# Reading the interface of a minibinder against an N-acetyltransferase

How does a small protein hold a surface that is part bare backbone, part greasy and part charged? That was the problem at this site on an N-acetyltransferase from Rikenellaceae. A short strand and a glycine-rich loop offered hydrogen-bonding groups, aromatic rings offered nonpolar surface, and an acid and a base lay among them. All structures and binding changes here came from computation, and none was measured in the lab.

The target sequence: MKDYRFSNNTAKRRYELDLEDGQIAMIEYYLAPGGEVALTHTEVPYDHAGQGVGSQIAFKALTDIREQGSKVIPQCGFVASYIRRHPEWQELVAVRERTY

The starting binder, 71 residues long: GKRILILPFPFGDDPVEIYREGDYFIVQDNDGTYRVNRAQMIDILKKHLSNREKLSDEAYRELQKLLKELQ

Structure prediction before any mutation:
Amino acid sequence: MKDYRFSNNTAKRRYELDLEDGQIAMIEYYLAPGGEVALTHTEVPYDHAGQGVGSQIAFKALTDIREQGSKVIPQCGFVASYIRRHPEWQELVAVRERTY
Amino acid sequence: GKRILILPFPFGDDPVEIYREGDYFIVQDNDGTYRVNRAQMIDILKKHLSNREKLSDEAYRELQKLLKELQ
């Protein structure tokens, strides 16, 4: 799988993968009051479907959140599904959101 | 968004959700979330139907029904 350039676009509050053809994959987020990163919407251009792009940006976003020492709130269905398929990430999920 | 159809695809516990949003469809599967037009949606359905052996009888019938409605 090709390794695309990953960035955190803080001005637009989204993670991005540069797909090198003028398109991006993205995960939108907001910062919750407790300092958690709530991942709200994922979008991958259809031209890049079936190439693992969604998994790449999810992995890189979760890695960035972990390296920041933050927790994640997986509000978007894709990221929630990704974490269920890769349960090693469960420790990064904000426990307070599950109980409230 | 306006919900048209939820189709469980056979990837364990991860169903594929499809719903209409204005003039296009949103498709969420294990590969990502995609915004597609009607022609792209037809192509996606045909691709899944071409892998009959990976589909339950129920999923096969639901995909055929949706494809017929769009054509």
């Amino acid at each position: 799988m090709k390794d695309y350039r990953f960035s955190n676009n803080t001005a637009k509050r989204r993670y991005e993968l540069d797909l090198e053809d003028g398109q991006i994959a993205m995960i939108e987020y907001y910062l919750a009051p407790g300092g958690e990163v709530a991942l709200t919407h994922t979008e991958v251009p259809y031209d890049h479907a079936g190439q693992g792009v969604g998994s790449q940006i999810a992995f890189k976003a979760l890695t960035d959140i972990r390296e920041q020492g933050s927790k994640v709130i997986p509000q978007c269905g894709f990221v929630a599904s990704y974490i269920r398929r890769h349960p090693e990430w469960q420790e990064l999920v904000a426990v307070r959101e599950r109980t409230y | 968004g306006k919900r048209i159809l939820i189709l469980p695809f056979p990837f364990g516990d991860d169903p594929v959700e499809i719903y209409r949003e204005g003039d296009y469809f949103i498709v969420q599967d294990n590969d990502g979330t995609y915004r597609v037009n009607r022609a792209q949606m037809i192509d996606i359905l045909k691709k899944h139907l071409s892998n009959r052996e990976k589909l339950s009888d129920e999923a096969y019938r639901e995909l055929q029904k949706l494809l017929k409605e769009l054509q």

In the starting model, the binder's fourth strand ran beside the target. Its T33 made a backbone hydrogen bond with target V44, Y34 lay against target V44 and A49, and R35 formed a salt bridge with target E43. Binder V36, Q40 and I44 gathered around target Y46. Binder Q28 met target G77 and F78, D31 bonded to the glycine-rich loop, and D14 and N30 engaged target R85.

A script chose the replacements, all in the binder. Each design was built on and compared with the best so far, which we will call the working design.

## 1. Positions 30, 33 and 44

We begin with N to E at position 30, T to F at position 33 and I to L at position 44, together predicted to loosen binding. The binder could no longer be placed with confidence. The original residues had touched target R85, V44 and Y46 respectively, so the trouble could have arisen at any of them. The starting binder stayed.

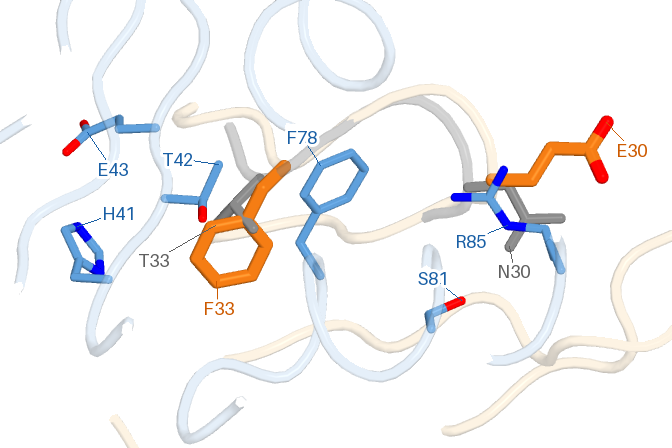
T to F at position 33 and N to E at position 30 beside target T42, F78 and R85, with old side chains gray, new ones orange and target residues blue. Here and below, any dashes link polar atoms that lie close in one sampled model; the text follows the consensus of the predictions, so the two can differ.

## 2. Position 14

Y in place of D at position 14 brought a predicted loss of affinity and was dropped. The aspartate, on the second strand, had formed a salt bridge with target R85. A neutral tyrosine could not supply that charge, which may explain why no reliable pose emerged.

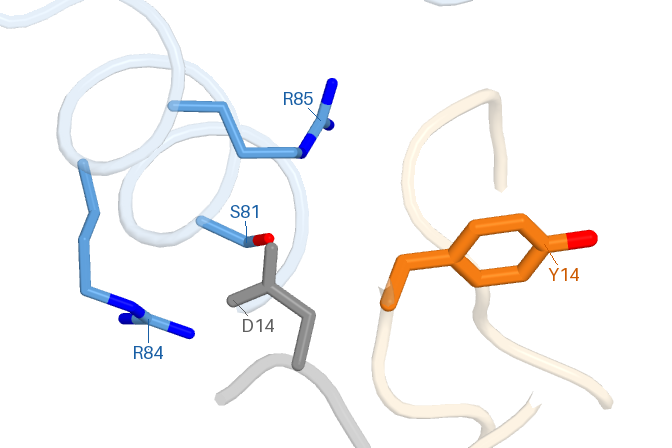
D to Y at position 14, laid onto the earlier design's pose, near target S81, R84 and R85.

## 3. Position 33

With T to V at position 33, the binder was predicted to hold the target more tightly. Valine kept the backbone bond to target V44 and added packing against target T42 and F78. It has threonine's shape with a methyl in place of the hydroxyl, which probably suited the neighboring aromatic ring. Binder Y34 also reached target Y46, while binder Q28 lost its hydrogen bond to the target F78 backbone. This became the working design.

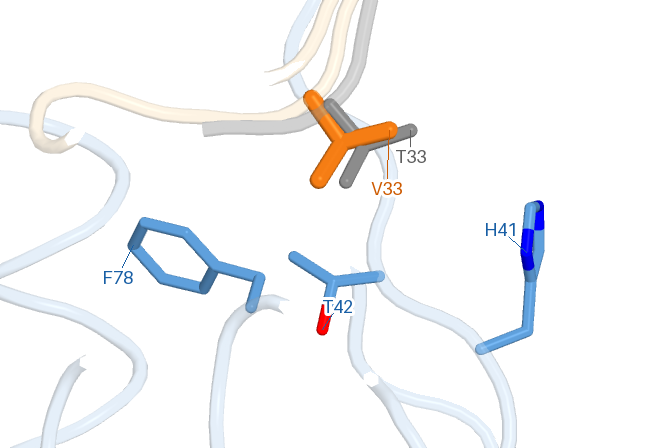
T to V at position 33, with target H41, T42 and F78.

## 4. Position 33

V to I at position 33 shifted predicted binding unfavorably. Isoleucine kept valine's contacts, and binder D31 even gained contacts with target Q51 and G52, so nothing visible accounted for the decline. The extra carbon may have been an awkward fit. Valine stayed.

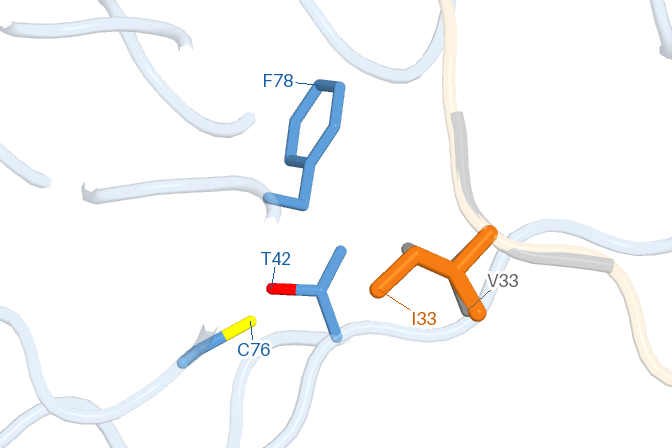
V to I at position 33, with target T42, C76 and F78.

## 5. Position 10

P to K at position 10 gave a binder modelled as far tighter. Neither residue, on the first strand, touched the target consistently, so the contacts offered no explanation. One possibility is that removing proline let the binder's own strand form more comfortably. Lysine was carried forward.

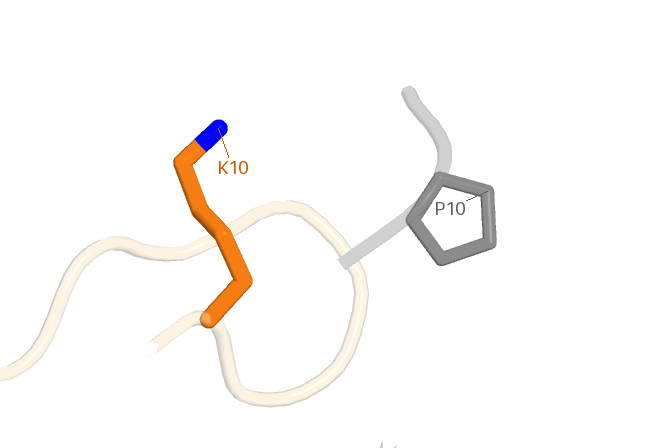
P to K at position 10, with the old binder laid onto the new pose and no target residue close enough to draw.

## 6. Position 33

V to E at position 33 came with a large loss of predicted affinity and was rejected. The backbone bond to target V44 survived, but the packing on target T42 and F78 vanished. Binder Q28 also let go of target F78, and binder Y34 of target Y46. New contacts from binder D31 to the glycine-rich loop did not compensate. A carboxylate was presumably a poor partner for this largely nonpolar spot.

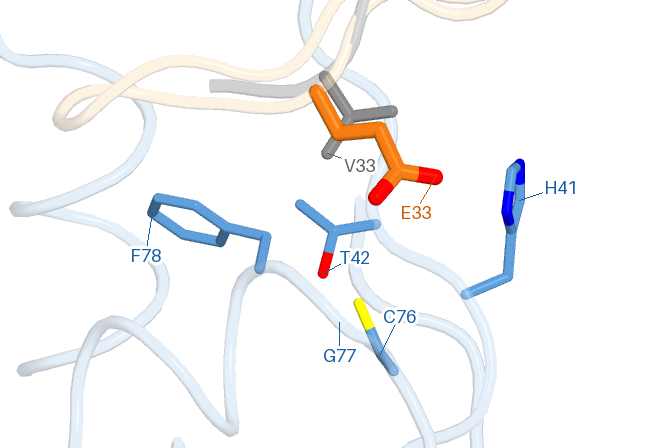
V to E at position 33, with target T42, C76, G77 and F78.

## 7. Positions 48, 51 and 62

The variant combining H to L at position 48, N to R at position 51 and E to K at position 62 was expected to bind less tightly. These positions, in the binder's helices and the loop between them, had no lasting target contact before or after. The cause remained unclear, and none was kept.

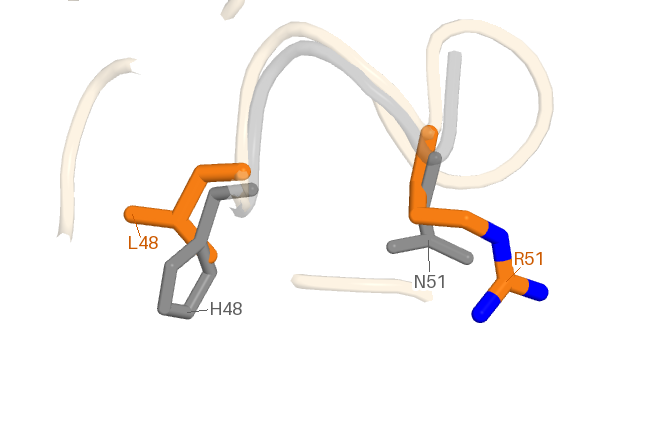
H to L at position 48 and N to R at position 51, with no target residue near enough to draw.

## 8. Position 43

D to E at position 43 left predicted binding about where it was. The longer acid, on the binder's first helix, just grazed target Y46, which the aspartate had not steadily reached. So faint a touch apparently added little, and the working design kept aspartate.

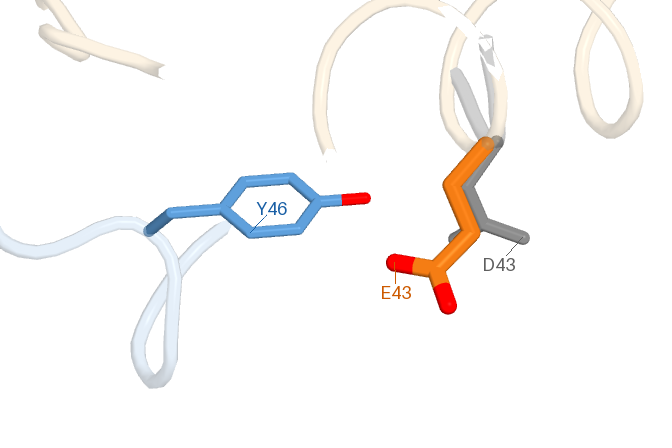
D to E at position 43, near target Y46.

## 9. Position 33

V to I at position 33 came up again, now alongside K10, and was predicted to be far looser. Isoleucine again kept the contacts with target T42, V44 and F78. Binder Q28 gained a hydrogen bond to the target G77 backbone, while binder Y34 lost target Y46. The larger side chain may have nudged the strand, though these small changes hardly explained the size of the drop. Valine remained.

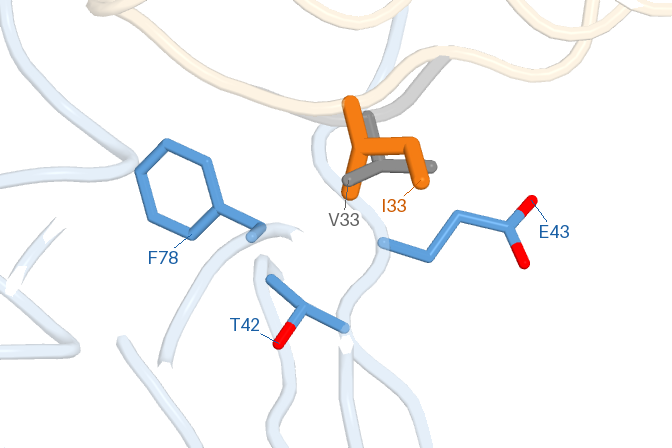
V to I at position 33, with target T42, E43 and F78.

## 10. Position 31

D to F at position 31 meant a steep fall in predicted affinity and was discarded. In the working design this loop aspartate bonded to the backbone of target G50 and G52, and its own backbone bonded to target G54. Glycine-rich loops often cradle anions with their amide groups. A phenyl ring cannot accept those bonds, a plausible reason that the model found no trustworthy pose.

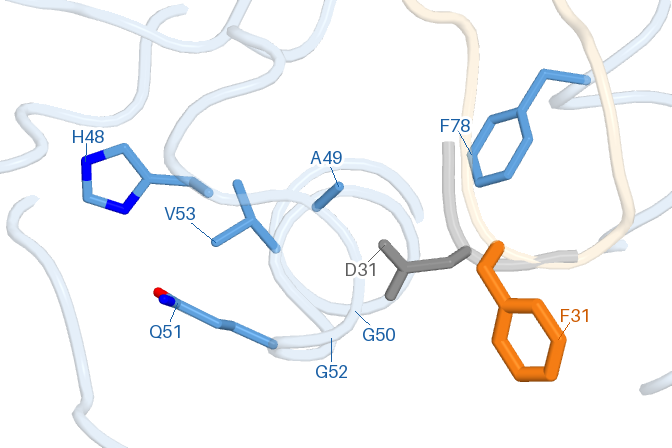
D to F at position 31, beside target A49, G50, Q51 and G52.

## 11. Position 32

With G to E at position 32, the binder was expected to hold on much less tightly. The glycine, at the start of the fourth strand, had only brushed target V44 and F78, yet with glutamate the docking became uncertain. There may have been no room for that side chain, or the turn may have needed glycine's flexibility. Glycine stayed.

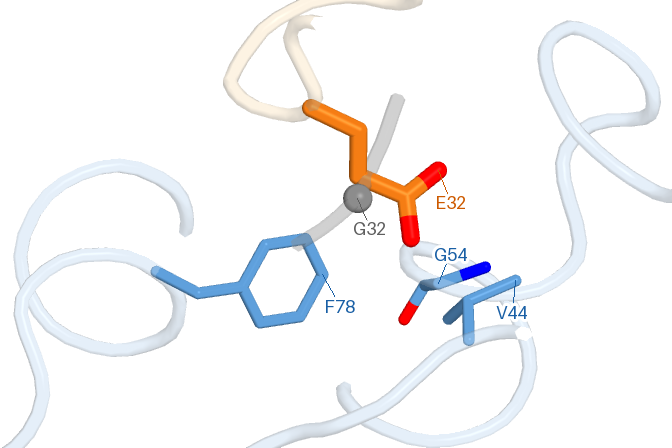
G to E at position 32, with target V44, G54 and F78.

## 12. Positions 8, 29 and 34

P to S at position 8, D to N at position 29 and Y to F at position 34 together shifted predicted binding favorably. Position 8 remained without steady contact, and position 29 still only skimmed target F78. Phenylalanine kept tyrosine's packing on target V44, Y46 and A49, though not on P45, so the hydroxyl seemed dispensable. Binder D31 lost its bonds to target G52 and G54 and its packing on G50. The contacts did not explain the gain, and no single replacement could be credited. All three entered the working design.

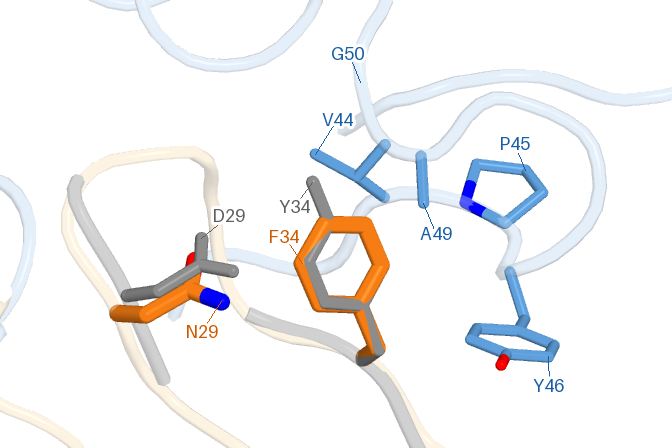
Y to F at position 34 and D to N at position 29, with target V44, P45, Y46 and A49.

## 13. Position 29

N to A at position 29 was modelled as far looser and was not adopted. Both residues made only glancing contact with target F78, leaving the result unexplained at the interface. A small polar side chain at the end of the third strand may have helped shape the binder's adjoining turn.

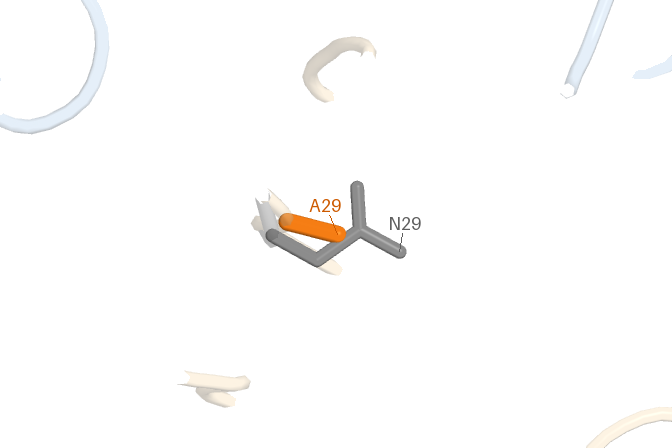
N to A at position 29, with no target residue within drawing range.

## 14. Position 3

R to L at position 3 lowered predicted affinity. Neither side chain, in the loop near the binder's amino terminus, held a steady target contact, so any effect of losing the charge was presumably indirect. Arginine stayed.

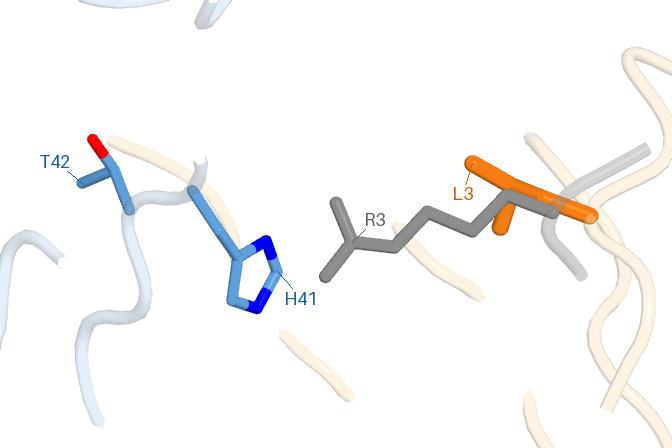
R to L at position 3, with target H41 and T42.

## 15. Position 33

The variant with V to F at position 33 was predicted to bind much less tightly. Valine had fitted against target T42 and F78 while bonding to V44, whereas phenylalanine gave no dependable pose. Together with the isoleucine results, this suggested a space too small for more than valine, which was retained.

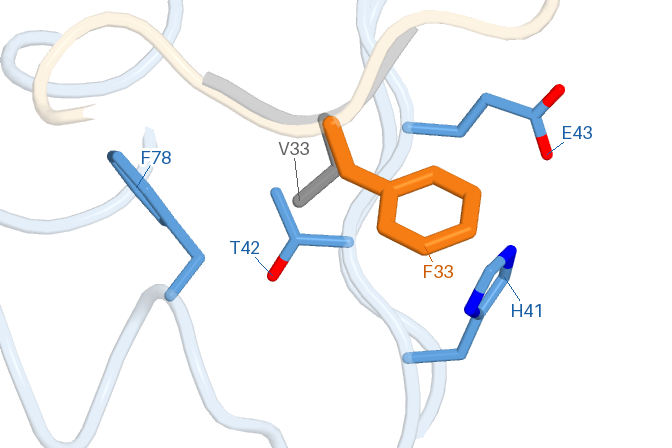
V to F at position 33, with target T42, E43 and F78.

## 16. Position 35

R to P at position 35 moved predicted binding sharply for the worse and was rejected. The salt bridge to target E43 gave way to simple packing. Proline also lacks a backbone amide hydrogen, so it may have disturbed the fourth strand as well as removing the charge.

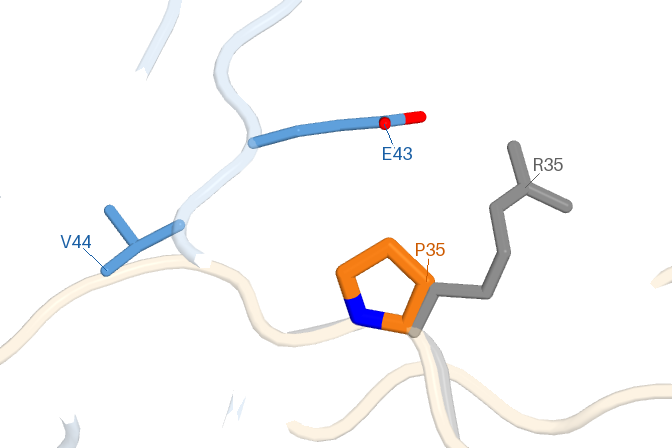
R to P at position 35, with target E43 and V44.

## 17. Position 3

R to Y at position 3 was computed to be looser. Tyrosine found no stable contact either, and the only change was added packing of binder R35 on target E43. With both neutral replacements faring worse, the positive charge may have mattered, though the contacts did not show how. Arginine was kept.

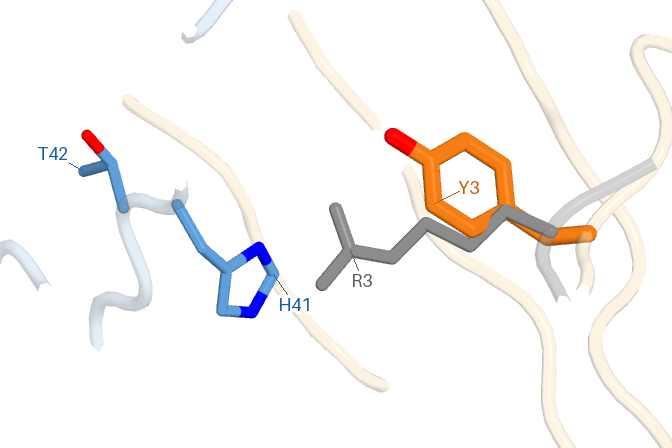
R to Y at position 3, with target H41 and T42.

## 18. Position 35

R to K at position 35 produced a predicted loss of affinity. Lysine kept the charge but merely rested against target E43, without the salt bridge. Arginine's longer reach and broad guanidinium group probably matched the carboxylate better, so it stayed.

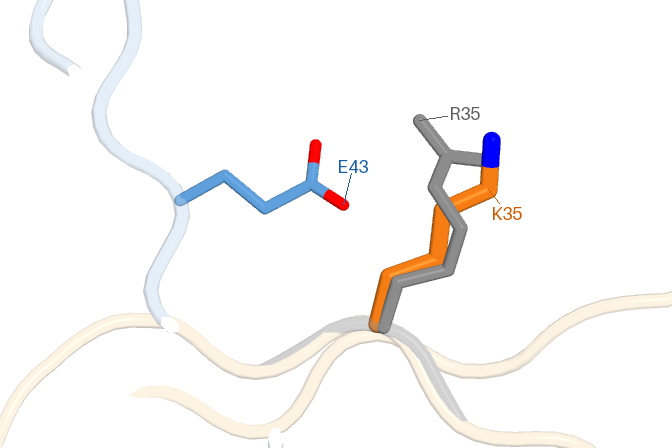
R to K at position 35, beside target E43.

## 19. Positions 3, 28 and 34

With R to L at position 3, Q to L at position 28 and F to M at position 34, the binder was expected to bind far less tightly, and its placement became unreliable. Binder Q28 had packed on target G77 and F78, and binder F34 on target V44, Y46 and A49. Leucine at position 3 had already been unfavorable alone, and the shares of the other two could not be separated. None was kept.

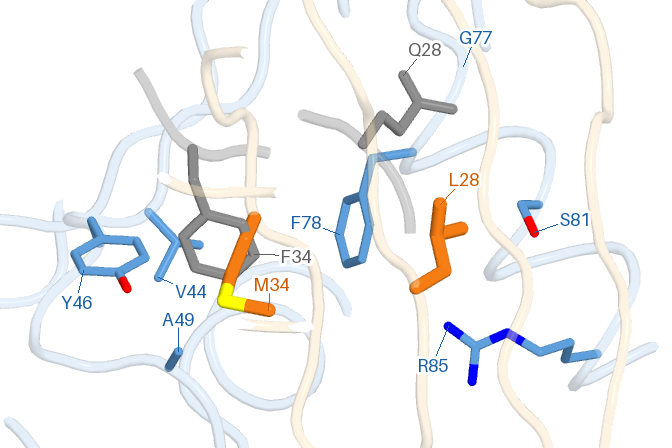
F to M at position 34 and Q to L at position 28, with target V44, Y46, A49, G77 and F78.

## What this target asks of a binder

The best overall was design 12, which had a confidently modelled interface and was predicted to bind far better than the start. It carried P to S at position 8, P to K at position 10, D to N at position 29, T to V at position 33 and Y to F at position 34.

Its sequence: GKRILILSFKFGDDPVEIYREGDYFIVQNNDGVFRVNRAQMIDILKKHLSNREKLSDEAYRELQKLLKELQ

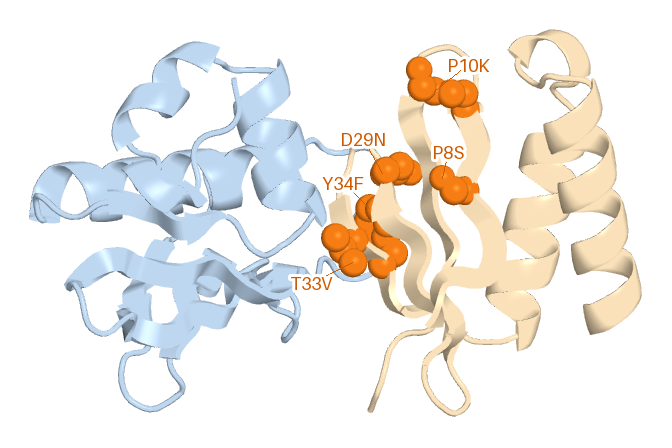
The final complex, with the target pale blue, the binder pale orange and side chains that differ from the start as orange spheres.

The predictions favored an interface built on the binder's fourth strand, backbone-bonded to target V44. Position 33 called for a small nonpolar side chain against target T42 and F78, with valine preferred to anything polar, charged or larger that was tried. Both leading side chains at position 34 were aromatic and covered target V44, Y46 and A49. Position 35 did best with arginine facing target E43.

Around that strand, the models favored keeping glycine at position 32, aspartate at position 31 for the target's glycine-rich loop, and asparagine over alanine at position 29. Aspartate also beat tyrosine at position 14, although its salt bridge was absent from the final interface. Binder Q28 on target G77 and F78, N30 on target R85, and V36, Q40 and I44 on target Y46 completed the contact surface, but none was tested alone.

Away from the contacts, the predictions favored lysine over proline at position 10 and arginine at position 3. They argued against bulk or added negative charge at positions 32 and 33, an aromatic ring at position 31, and proline at position 35.